# Side-chain edits in a minibinder against an Imm70 family immunity protein

Target, an Imm70 family immunity protein from Actinomycetes, or possibly one domain of it: MLESTDGQRLLDLGGHELTHSILSIVTVHLQSLLPQVPLAVQFLRFGTCAASDAQETARQLNLVRDALAQVSPEDAIWDLNDRTVLPPWTGNLSPIVTSCANLYTTSDGRDLLWELVVLLTYASVVETSVRVID

Starting minibinder, 84 residues: MTREELIAFIQRLLAGERFSREEVESVLRQVYERSPKLREMMSFEQLMRLYEEYAANGGDPVTLEAEVFAALLRHNIRVLRAEA

This is the structural model for those sequences.
Amino acid sequence: MLESTDGQRLLDLGGHELTHSILSIVTVHLQSLLPQVPLAVQFLRFGTCAASDAQETARQLNLVRDALAQVSPEDAIWDLNDRTVLPPWTGNLSPIVTSCANLYTTSDGRDLLWELVVLLTYASVVETSVRVID
Amino acid sequence: MTREELIAFIQRLLAGERFSREEVESVLRQVYERSPKLREMMSFEQLMRLYEEYAANGGDPVTLEAEVFAALLRHNIRVLRAEA
């Protein structure tokens, strides 16, 4: 679960598997993007972002989203560390999914990558940090 | 619209006054064009997506999108006033 440090906004990811899968796709299919998005990678990996980095992290995450829009959802990678584990939606992909950019959802069914951008935008505007809550 | 007119519109919108989508879109585009920081953070399409959540909830900040929309507009009121 991700929360702004002021405790006002929470985003329930349901676990780290979704952000790990996003990083797996970038690492395998979009490797040339990695030098351009170090803050987005750090955020997706660790779930933290200082207030001063929030605007740039949001910008980098939008670059990740734009690049993922070019990756077929059938090419999604669930776990780079064990490529035999298939995504849980295998054989049951929603017809509204058009790419890896809109493939992931929050626990309450919202577009995960969009909600992460919105959370970081909040953090930038109100000058607060983001962190994982247990 | 003038700076003062944009500020007044935004204040009325955040106070719950209803406007057509076309009126809001026109005002938001003018704010967007005047705000380099906002343009760096998101596309105009993304800003309109935040507005649509805000409007769908009647201006109630029950979702993150609605809260961010209101926060962005409050920030831009401050920016517009500082330019005067």

The site is mostly helical. Target residues W114, V118, L119, T121, Y122 and V125 form a largely nonpolar surface, bordered by polar Q55 and N62 and by charged groups including R9, R59, R65, R110 and E115. The binder meets it mainly through helices 3, 4 and 5.

All structures and outcomes here reflect a computed picture of the interface, and none comes from a laboratory measurement. Each round edits the incumbent, the best binder so far, and is compared with it.

## Helices 3 to 5 across the site

Round 1 makes V68T in helix 5, where the valine rests against target V118, T121 and Y122. The design ranks far better and becomes the incumbent. Threonine keeps the same partners, so the contacts do not explain the gain. Its shape resembles valine's, and its hydroxyl may suit a spot shared with the partly polar T121 and Y122.

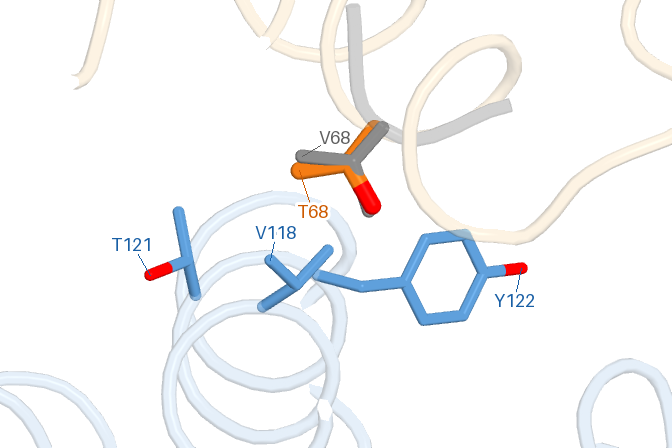
V68T, with the old side chain in gray, the new one in orange, and target V118, T121 and Y122 in blue. The close-ups each come from a single predicted structure, whose polar contacts are dashed; the discussion ignores those that don't recur across predictions.

Round 2 tries E40L in helix 3. The glutamate hydrogen-bonds to target Q55 but lies near the like charge of target E56. The variant ranks about level and is not kept. Leucine only grazes target Q55 and R59, so relief from repulsion may be offset by the lost hydrogen bond.

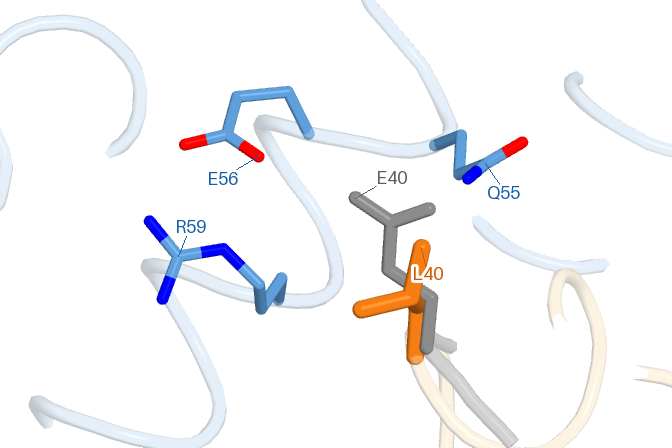
E40L beside target Q55, E56 and R59.

Round 3 combines L50V/L72R. L50 in helix 4 contacts target W114 and V118, while L72 in helix 5 covers target T121 and V125. The pair is predicted to diminish binding. V50 has no lasting contact, R72 retains only V125, and the binder sits differently on the target. Lost nonpolar packing is a likely cause, although neither edit can be blamed separately.

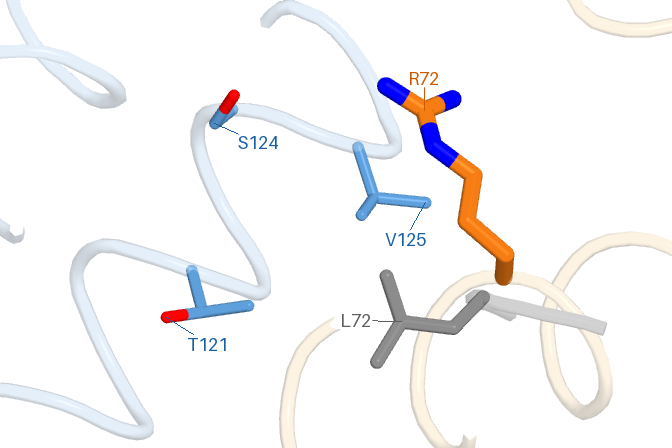
L72R with target T121, S124 and V125.

In round 4, M42F changes a loop residue that lies against target T121. It scores below the incumbent. The ring reaches target W114 as well as T121, but hydrogen bonds from binder E40 to target Q55 and from binder E65 to W114 disappear. The rigid side chain may gain its contact by displacing its neighbors.

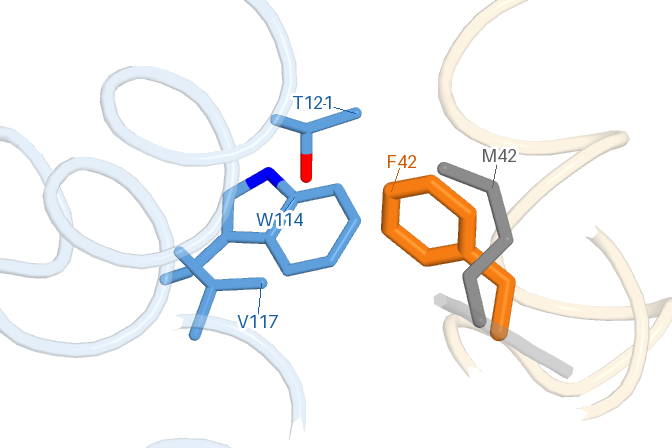
M42F among target W114, V117 and T121.

Round 5 introduces H75Y in helix 5, where histidine just brushes target V125. The ranking hardly moves, and the incumbent stays. Tyrosine makes fuller contact with V125, apparently too small a benefit to register here.

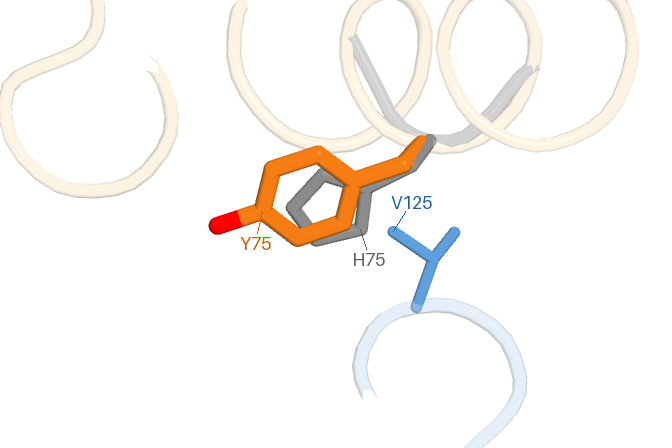
H75Y next to target V125.

Round 6 tests M41I in helix 3. Methionine touches target Q55 and has a backbone hydrogen bond with target N62. Predicted binding is essentially unchanged, and the edit is dropped. Isoleucine preserves both interactions and also meets target T121, suggesting that another sizable nonpolar residue can serve here.

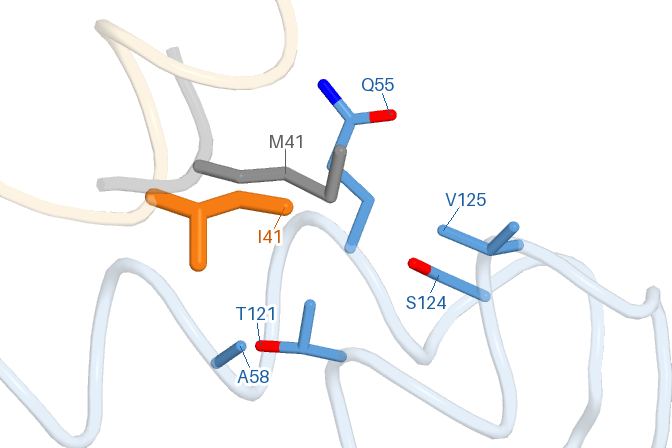
M41I with target Q55, A58, T121, S124 and V125.

## Around target W114 and V118

Round 7 makes R49L in helix 4, replacing an arginine that leans on target W114 near the positive charge of target R65. The variant scores level with the incumbent, which stays. Leucine avoids the repulsion but finds no consistent partner. Binder E65 loses its hydrogen bond to W114 while binder K37 gains one to target S124, so the changes may cancel.

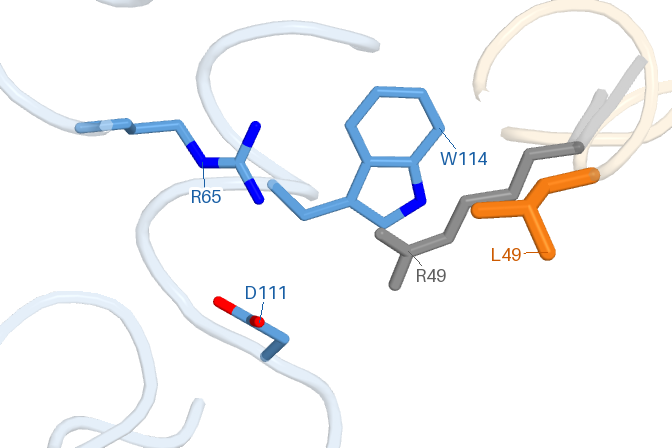
R49L near target R65, D111 and W114.

Round 8 places E65Y in helix 5. The glutamate forms a salt bridge with target R110, hydrogen-bonds to W114 and touches V118, close to the target's negatively charged E115. The edit is predicted to destabilize the complex greatly. Tyrosine contacts W114, E115 and V118 and hydrogen-bonds to E115, but gives up the salt bridge and the W114 hydrogen bond. A bulky neutral ring seems a poor substitute for a carboxylate here.

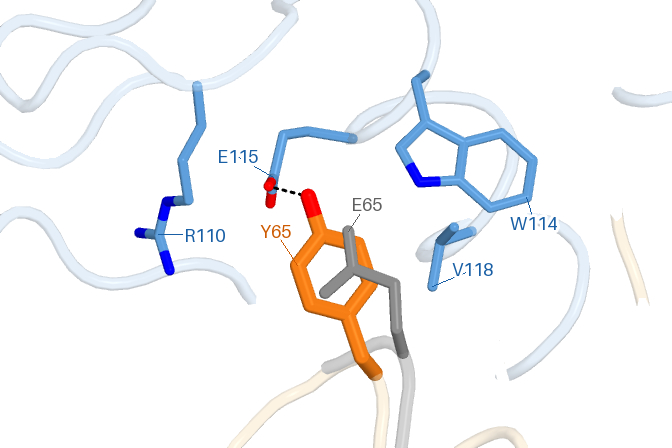
E65Y with target R110, W114, E115 and V118.

In round 9, L64V shortens a helix 5 side chain that spans target R9, V118, L119 and Y122. The design ranks worse. Valine holds only R9 and V118, which suggests that leucine's reach is needed to cover this patch.

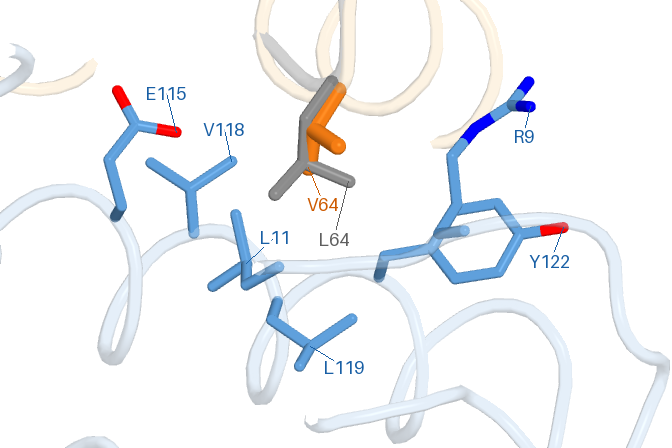
L64V among target R9, L11, E115, V118, L119 and Y122.

## Helix 3 and target Q55

Round 10 tries E40T, again replacing the glutamate that bonds to target Q55 near E56. This edit is predicted to boost binding and is carried forward. Threonine settles against target Q55 and R59, and binder K37 gains hydrogen bonds to target Q55 and S124. Since leucine also removes the charge, without benefit, the gain probably involves threonine's fit and the new K37 bonds.

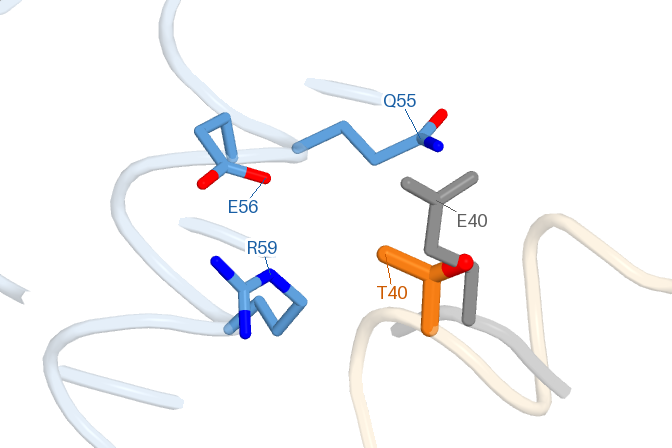
E40T beside target Q55, E56 and R59.

Round 11 makes M41A, where methionine now contacts target Q55, A58 and T121. The variant scores far below the incumbent. Alanine keeps only the backbone hydrogen bond with target N62, and binder K37 loses its hydrogen bond to Q55 and its contact with target V125. Given that isoleucine is tolerated, the position appears to need nonpolar bulk.

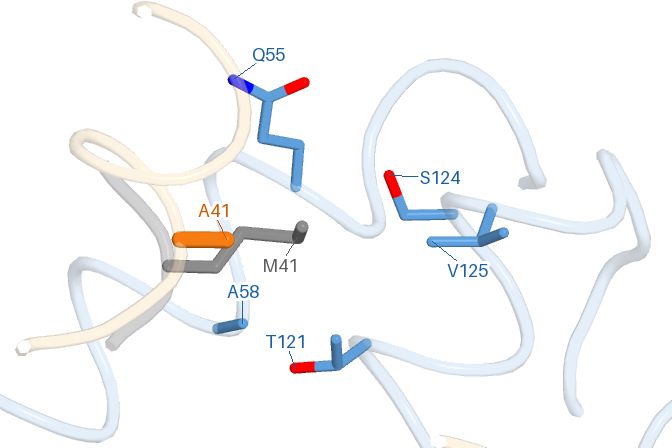
M41A with target Q55, A58, T121, S124 and V125.

## Helix 5 and the loop after helix 3

Round 12 pairs E65D/H75Y. E65 engages target R110, W114 and V118, and H75 now rests on target V125. The pair ranks better and becomes the incumbent. Aspartate keeps the hydrogen bond and packing with W114 but loses R110 and V118, while tyrosine stays on V125. Binder T63 and M41 gain contacts with target R110 and S124, respectively, and binder L64 and E67 stop packing against target R9. H75Y alone is neutral in round 5, which hints at a role for aspartate, but the background differs and the credit remains uncertain.

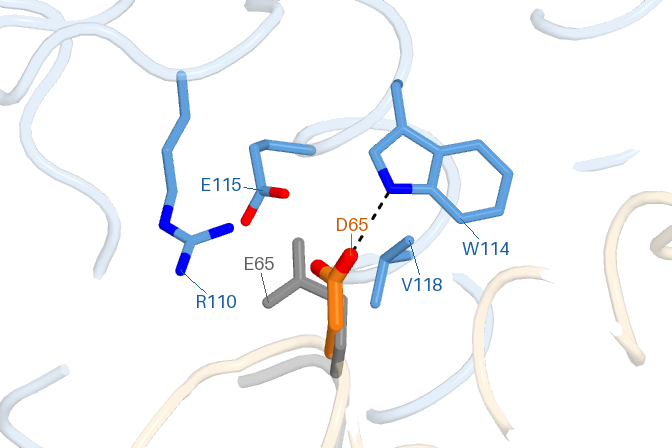
E65D with target R110, W114, E115 and V118.

Round 13 tests M42L/D65E, changing the methionine on target T121 and the aspartate bonded to target W114. Predicted stability is about the same, so the incumbent stands. Leucine maintains the T121 contact, and glutamate recovers the salt bridge with target R110 and the contact with V118. Either acid seems acceptable at position 65, unless the two edits mask each other.

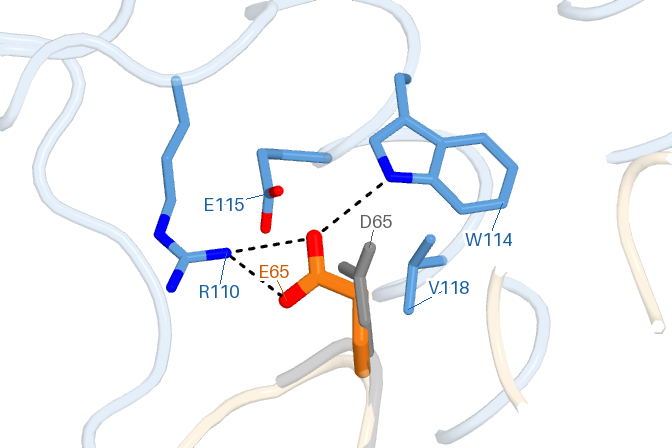
D65E with target R110, W114, E115 and V118.

## The outer surface and helices 3 and 4

In round 14, E25R/E52D alters residues in helices 2 and 4 that have no regular target partner. The ranking is about even, and neither edit is kept. The new side chains also stay clear of the target, which probably explains the indifference.

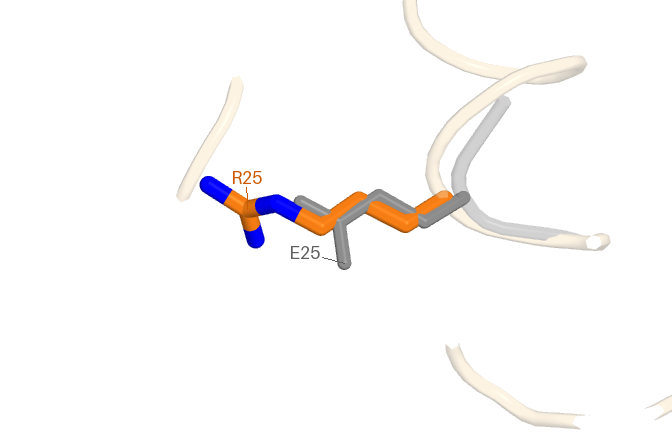
E25R, with no target residue close enough to be drawn.

Round 15 makes R49A. The arginine still touches target W114 near R65, and now forms a salt bridge with target D111. The design scores on a par with the incumbent and is set aside. Alanine loses these interactions, binder D65 parts from W114, and binder Q46 loses its hydrogen bond to target N62, although binder M42 picks up W114. The contacts do not explain why this costs so little, but R49L likewise suggests that the arginine is dispensable.

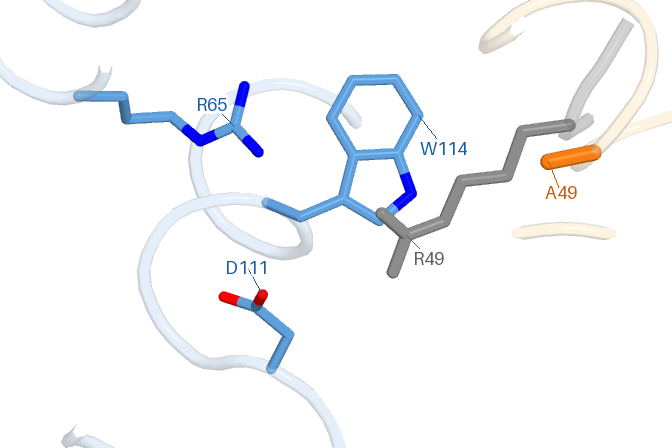
R49A near target R65, D111 and W114.

Round 16 combines M1P/M41A. M1 lies in a loop off the interface, whereas M41 contacts target Q55, A58, T121 and S124. The pair is predicted to diminish binding sharply. Proline finds no partner, and alanine again retains only the backbone bond with target N62. M41A is the likely cause, since it produces a large drop by itself in round 11.

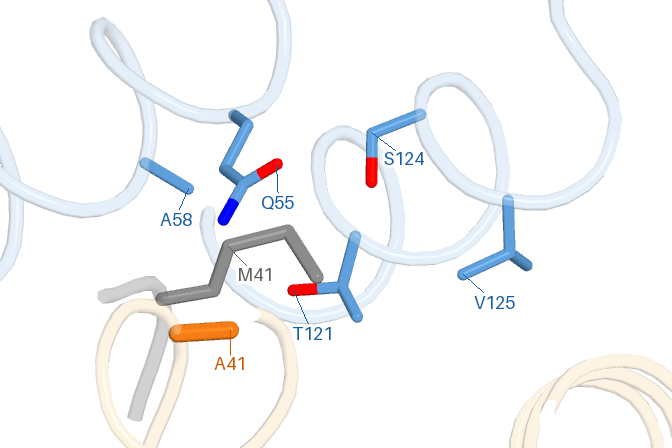
M41A among target Q55, A58, T121, S124 and V125.

## The whole interface

The best design overall carries E40T/E65D/V68T/H75Y. It ranks far better than the start, and its interface is predicted with confidence.

Its sequence: MTREELIAFIQRLLAGERFSREEVESVLRQVYERSPKLRTMMSFEQLMRLYEEYAANGGDPVTLDAETFAALLRYNIRVLRAEA

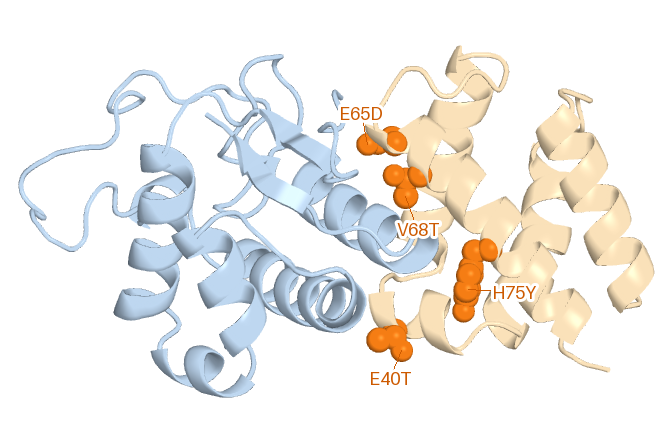
The final complex, with the target in pale blue, the binder in pale orange, and side chains that differ from the start as orange spheres.

The predictions favor a binder that covers the target's nonpolar surface with side chains of sufficient reach. Binder position 41 needs bulk, from methionine or isoleucine, and position 64 does better with leucine than valine. The leucines at 50 and 72 are worth keeping, though they are tested only together. Threonine is favored at 68, against target V118, T121 and Y122, and at 40, beside target Q55 and R59. Position 65 suits an acid that can hydrogen-bond to target W114, while 49 and 75 are more permissive.

The changes to avoid in the binder are alanine at 41, valine at 64, the L50V/L72R pair, phenylalanine at 42 and tyrosine at 65. Both aromatic edits add contacts while removing existing polar ones, and both are predicted to weaken binding.